Scientist: An arginine on one strand of the target lies against both the framework and the loops of our nanobody. The target is the UPF0235 protein DRR08_17095, from Gammaproteobacteria.

Its sequence is: MDNYQLPITNYQLPITNYQLPITKNGEKVMTFYHWEGEDLVLFVHVQPRASRAGIVGVHGDKLKVKITSAPVDGQANADVCKLFSKVFGVAKSRIVLRSGHTSRDKCFCIKSPKNLPDLIASPMRISR

The starting nanobody is: EVQLVESGGGLVQAGGSLRLSCVASGIDISTRAMAWYRQPPGNERDWVATIEGSITTYADSVKGRFTVSRDNAKNTLYLQMNSLEPEDTATYYCWDFRRRIWGQGTLVTVSS

Folding the sequences together gives this model.
Amino acid sequence: MDNYQLPITNYQLPITNYQLPITKNGEKVMTFYHWEGEDLVLFVHVQPRASRAGIVGVHGDKLKVKITSAPVDGQANADVCKLFSKVFGVAKSRIVLRSGHTSRDKCFCIKSPKNLPDLIASPMRISR
Amino acid sequence: EVQLVESGGGLVQAGGSLRLSCVASGIDISTRAMAWYRQPPGNERDWVATIEGSITTYADSVKGRFTVSRDNAKNTLYLQMNSLEPEDTATYYCWDFRRRIWGQGTLVTVSS
């Protein structure tokens, strides 16, 4: 994965709604993530049977990730949790699958992530 | 147009029970993951429960006390809340993971 981040000296978080919050009763499409306080909610599309696991990039309103396992039962979910544990610097128990148990389109909650990839802007100053 | 309309909130004493309803229009709730969230006064929204097909999942704070279910013929999502505690006081929202929309919410107040 290459460096997505532009060289921004003082990246100002779009505290308002650059992420276009989900509007009530609307059909507006959101980006692949939003914050619930300090917890990060991710909308993910999973590509199984890849040669190696990793974050592919943003595709539409989802973060595309790849995993090496077959799409059987809970194995895909476990592999994504393992990947996210490394990426976000949290124990697997802090990664909650909220939807998509049998679907490639999944929603995960990462409780209080310690690390953020460049793709994700902090809702407030997150101390390393 | 897609709408989620929650109802069934009210004042209830601790230890009591209440059933919330969320009537959906413009979507078919049987084909997707649906959830309940709640927002305590002055706090952030917290996830409560998800239903997707026959799979239900719950936040630890409500597990064993709350049950999410649905009636596909009425296109309605339910939250049965038992053994209510004052900390369950919140506005409860229905959520569609596919469209990423909220309902307007229904207020539950649990008195001690």

Numbering runs sequentially along each chain, without an antibody scheme. What surrounds that arginine?

Colleague: That is target R98. Binder Y37 hydrogen-bonds to it, T50 bonds to its backbone, and W47, T50 and F97 rest against it. Binder E52 and I55 meet target H101, while binder R100 pairs with target D61. All structures and effects here come from computed predictions of the interface, not measurements.

Scientist: Is I101L, in CDR3, likely to make the binder stickier?

Colleague: No, predicted binding is about the same. The pose moves, but neither isoleucine nor its isomer leucine keeps a steady contact with the target. The starting sequence remains the working design.

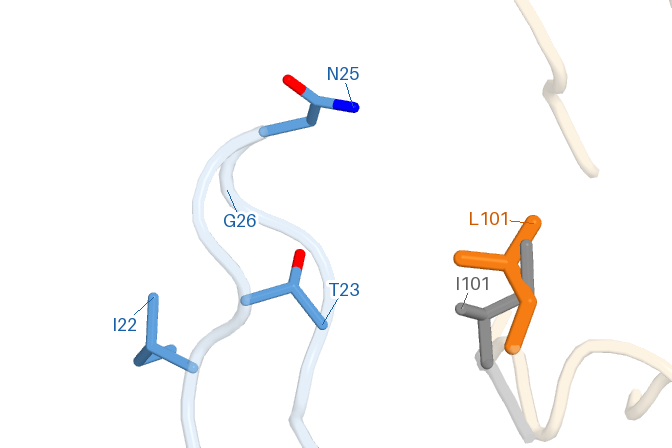
I101L near target I22, T23, N25 and G26, with the old side chain gray, the new one orange and target residues blue. The close-ups each come from a single predicted structure, whose polar contacts are dashed; only those that persist from model to model count as bonds in the text.

Scientist: Does T50L+W95R, in CDR2 and CDR3, favour or disfavour binding?

Colleague: It is predicted to disfavour binding strongly. Binder T50 holds the backbone of target R98, and binder W95 grazes target F43. Leucine has no hydroxyl for hydrogen bonding, and arginine may bring charge to a nonpolar spot. The mutant has no reliable pose, and either mutation could be responsible.

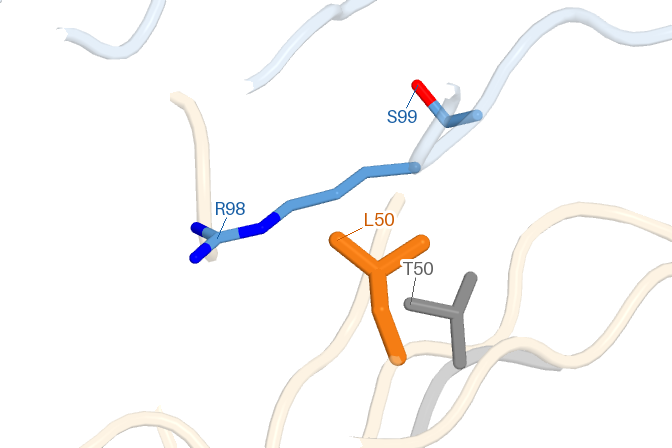
T50L beside target R98 and S99.

Scientist: With F97W in CDR3, is binding increased, decreased or unchanged?

Colleague: Decreased, in the prediction. Binder F97 fits against target R98, S99 and C107, whereas the tryptophan mutant cannot be placed with confidence. The larger ring may be too bulky for that space.

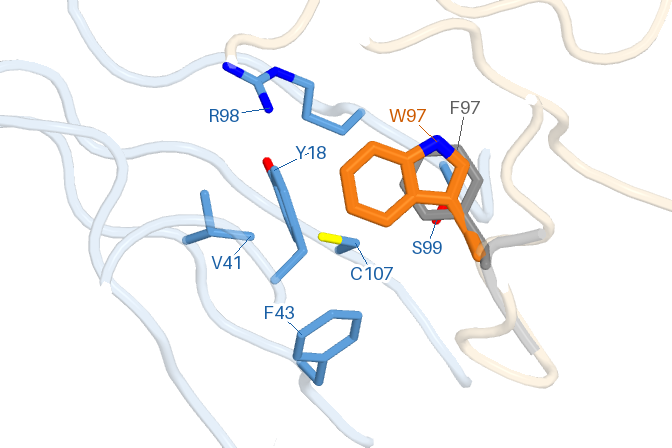
F97W among target Y18, V41, F43, R98, S99 and C107.

Scientist: Would F97I help or hurt the interaction?

Colleague: It is expected to hurt. Isoleucine keeps target S99 and C107 but loses R98, and as the pose moves, binder T50 loses its bond to that arginine's backbone. New contacts from binder Y37 to target E36 and binder E52 to target S99 apparently don't compensate.

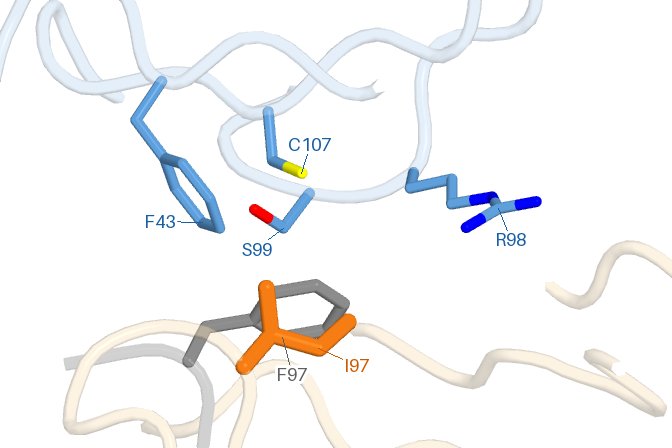
F97I with target F43, R98, S99 and C107.

Scientist: Is R100Q, also in CDR3, likely to make the binder stickier?

Colleague: No, it is predicted to be far less sticky. Binder R100 lies against target M30, F43 and D61, bonds to the backbones of T31 and D61, and forms a salt bridge with D61, despite the positive target K62 nearby. The mutant gives no dependable pose. Shorter and neutral, glutamine probably cannot sustain that network.

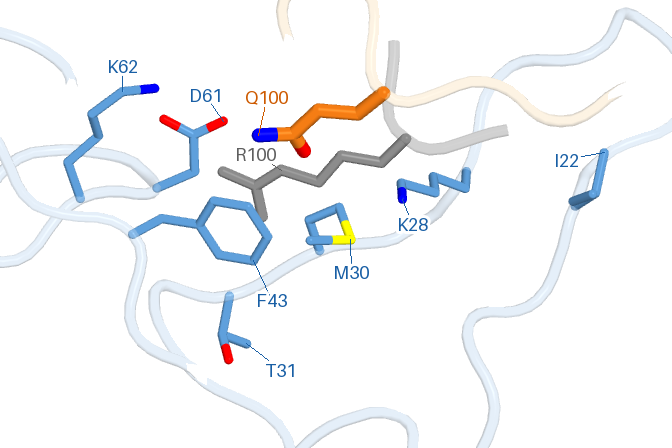
R100Q with target M30, T31, F43, D61 and K62.

Scientist: Does T50D+E52T, in CDR2, favour or disfavour binding?

Colleague: It heavily disfavours modelled binding. Binder T50 and E52 together bond to the backbone of target R98, G100 and H101, and without them the pose is uncertain. Aspartate might seem a natural partner for target R98, but charge may be a poor substitute for that backbone fit, and threonine may lack glutamate's reach. The two effects can't be separated.

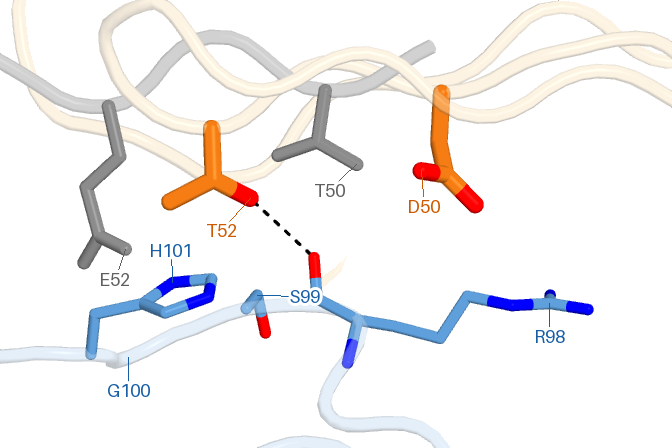
T50D+E52T along target R98, S99, G100 and H101.

Scientist: How would you classify the effect of A33S+R99L, in CDR1 and CDR3?

Colleague: Predicted binding is increased, and this becomes the working design. Binder A33 only brushes target S99, while serine adds a hydroxyl that hydrogen-bonds to it. Binder R99 has no stable partner, and leucine just reaches target M30. The new bond is a plausible contributor, but neither mutation appears alone.

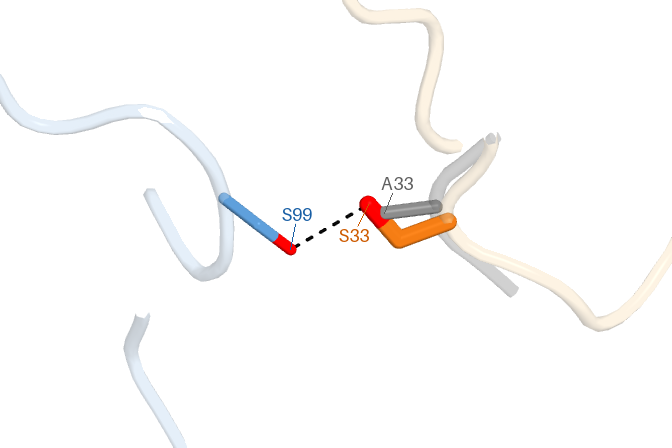
A33S beside target S99.

Scientist: Would I55W, in CDR2, help or hurt?

Colleague: It helps in the prediction, so it is carried forward. Isoleucine touches only target H101. Tryptophan spreads across target L97, S99 and H101, and hydrogen-bonds to H101 as well. A broad ring with one polar nitrogen seems to suit this partly polar surface.

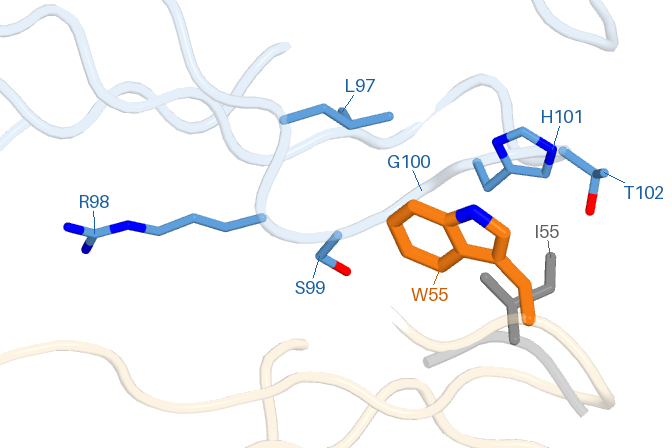
I55W with the target stretch from L97 to T102.

Scientist: Is W55R likely to make that design stickier?

Colleague: No, it is expected to be less sticky. The pose changes, and arginine retains only the packing against target H101, giving up L97, S99 and the hydrogen bond. A long, flexible side chain apparently cannot replace the ring's broad face.

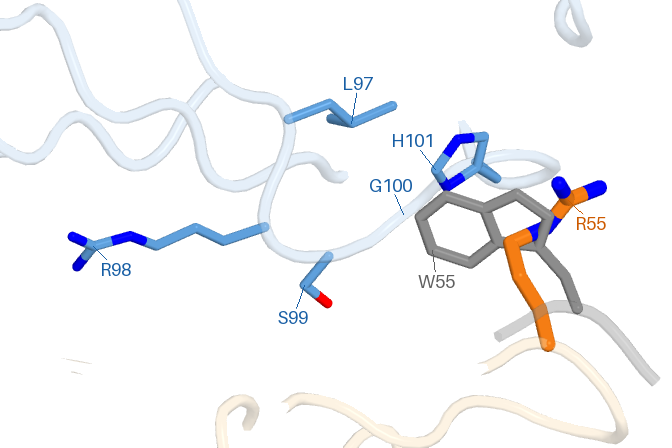
W55R with the target stretch from L97 to H101.

Scientist: Does W55D+L99F favour or disfavour binding?

Colleague: It sharply disfavours computed binding, and no trustworthy pose emerges. Small, charged aspartate probably cannot cover target L97, S99 and H101 as tryptophan does. Phenylalanine also replaces the binder leucine that skims target M30, so the blame may be shared.

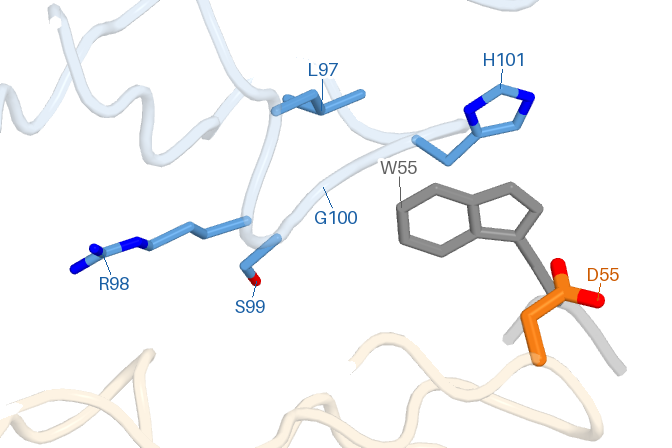
W55D near target L97, R98, S99, G100 and H101.

Scientist: With T57V in CDR2, is binding increased, decreased or unchanged?

Colleague: Increased, as modelled, and valine joins the working design. A methyl replaces a hydroxyl on a side chain of similar shape, and the pose adjusts. Both residues only graze target L97 and R98, so their contacts don't explain the gain.

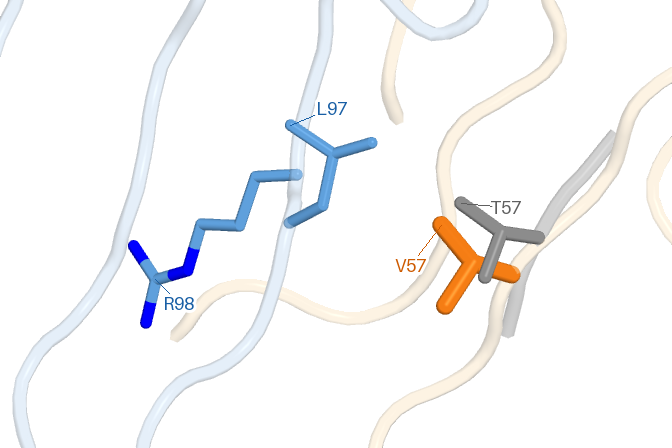
T57V beside target L97 and R98.

Scientist: Would F97R help or hurt?

Colleague: It is predicted to hurt badly. Arginine bonds to target S99 and the backbone of D105, but gives up phenylalanine's packing against R98 and C107. The altered pose adds some packing elsewhere, yet binder S33, E44 and R100 lose hydrogen bonds to target S99, G37 and T31, respectively. Polar contacts seem a poor trade for the ring.

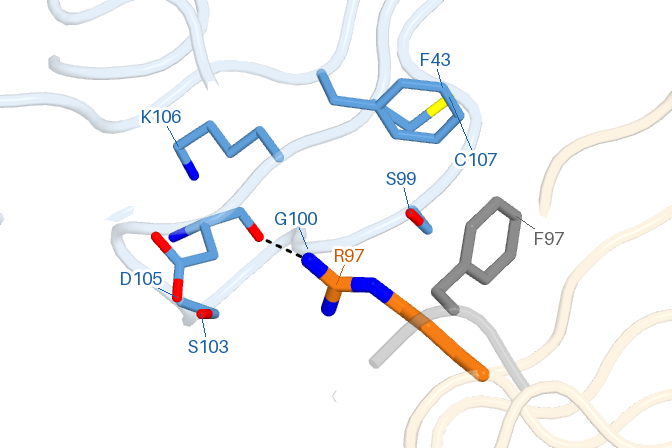
F97R among target F43, S99, D105 and C107.

Scientist: Is S33D+L99E likely to make the binder stickier?

Colleague: No, far less sticky by prediction. Aspartate keeps the bond to target S99, packs against it and adds a bond to the backbone of G100. Glutamate brushes target K28 instead of M30, and in the shifted pose binder E52 gains a bond to target T102. These contacts don't account for the drop, though stripping water from an added acid could be costly.

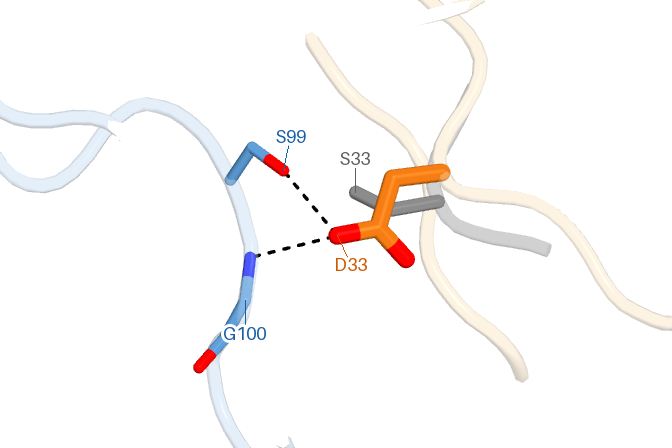
S33D beside target S99 and G100.

Scientist: Does R100F+I101E favour or disfavour binding?

Colleague: It is expected to disfavour binding greatly. The pose moves, and phenylalanine keeps only target F43, losing M30, the backbone bonds and the D61 salt bridge. Binder I101 rests on target N3 in the working design, while glutamate finds no lasting partner. Both may matter, although R100Q already suggests that losing this arginine is costly.

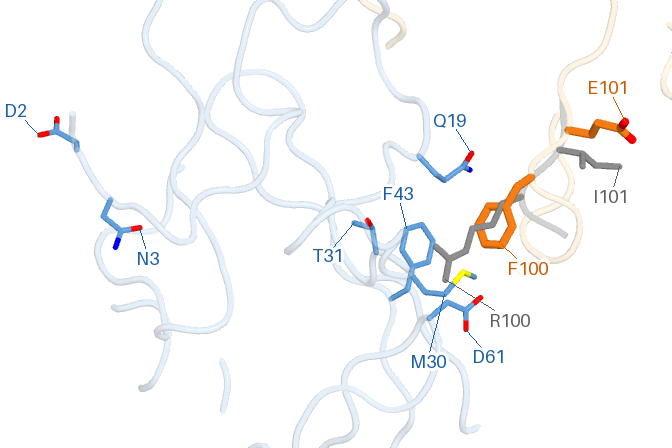
R100F+I101E with target N3, M30, T31, F43 and D61.

Scientist: How would you classify the effect of F97G?

Colleague: Predicted binding is much decreased. With no side chain, glycine loses the contacts with target R98, S99 and C107. The binder repositions, and its S33 no longer bonds to target S99, suggesting that the phenyl ring also steadies neighbouring contacts.

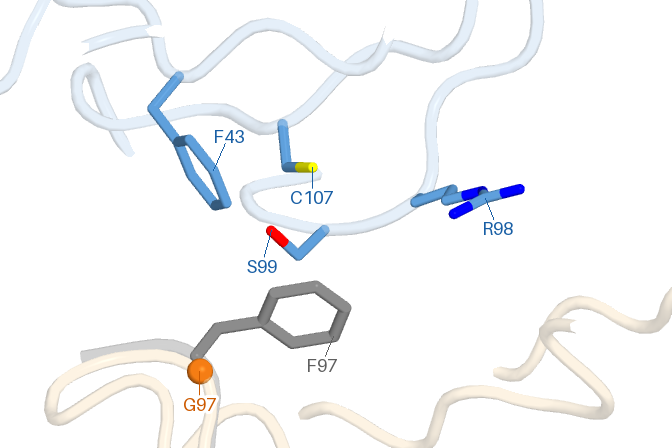
F97G with target F43, R98, S99 and C107.

Scientist: Would V57K help or hurt?

Colleague: It hurts a great deal in the prediction. Valine lightly touches target L97 and R98, whereas lysine forms a salt bridge with target D39 in a changed pose, and binder W55 loses its packing against target S99. The new charge pair may come at the expense of the wider fit.

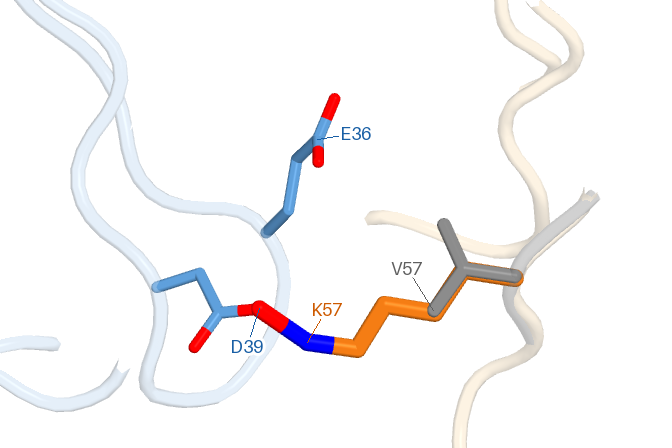
V57K near target E36 and D39, with the old binder laid onto the new pose.

Scientist: Is W55I+V57R likely to make the binder stickier?

Colleague: No, it is modelled as less sticky. Isoleucine reaches only target H101, where tryptophan now covers L97, R98, S99 and H101. Arginine picks up target L97 and a bond to H101. As the pose moves, binder Y37 regains a bond to target R98, but binder D60 loses the working design's salt bridge to target K111. Losing the ring probably contributes, given the result for I55W alone.

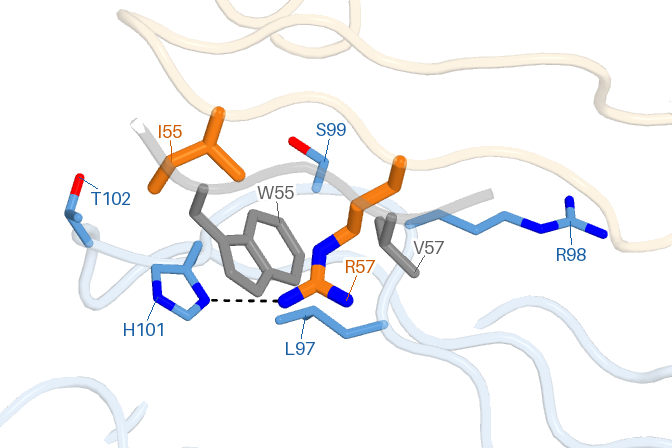
W55I+V57R with target L97, R98, S99, H101 and T102.

Scientist: Which design comes out best overall?

Colleague: The one carrying A33S+I55W+T57V+R99L. Its predicted binding is far better than at the start, and its interface is modelled with confidence.

Its sequence is: EVQLVESGGGLVQAGGSLRLSCVASGIDISTRSMAWYRQPPGNERDWVATIEGSWTVYADSVKGRFTVSRDNAKNTLYLQMNSLEPEDTATYYCWDFRLRIWGQGTLVTVSS

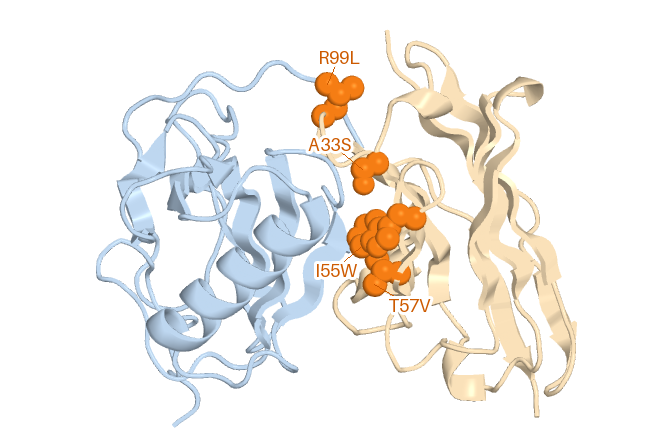
The whole final complex, with the target pale blue, the binder pale orange and side chains that differ from the start as orange spheres.

Scientist: What does this target want from a binder?

Colleague: The predictions favour covering the target stretch from L97 to H101 with rings and well-placed hydrogen bonds. On the binder, that means tryptophan at 55 and phenylalanine at 97, with framework W47 also against target R98. Binder T50 and E52 bond to the target backbone, and S33 to target S99, though these three are changed only in double mutants. Binder position 100 calls for arginine, which offers target D61 and its surroundings charge, hydrogen bonds and packing together. The framework adds links from E44 to the backbone of target G37 and from D60 to target K111.

At binder 57, the predictions favour small, nonpolar valine. They argue against replacing binder F97 or R100, putting positive charge at 55 or 57, and adding acids together at 33 and 99. A new salt bridge or hydrogen bond is no guarantee of better predicted binding, particularly when it costs packing around target R98 and S99.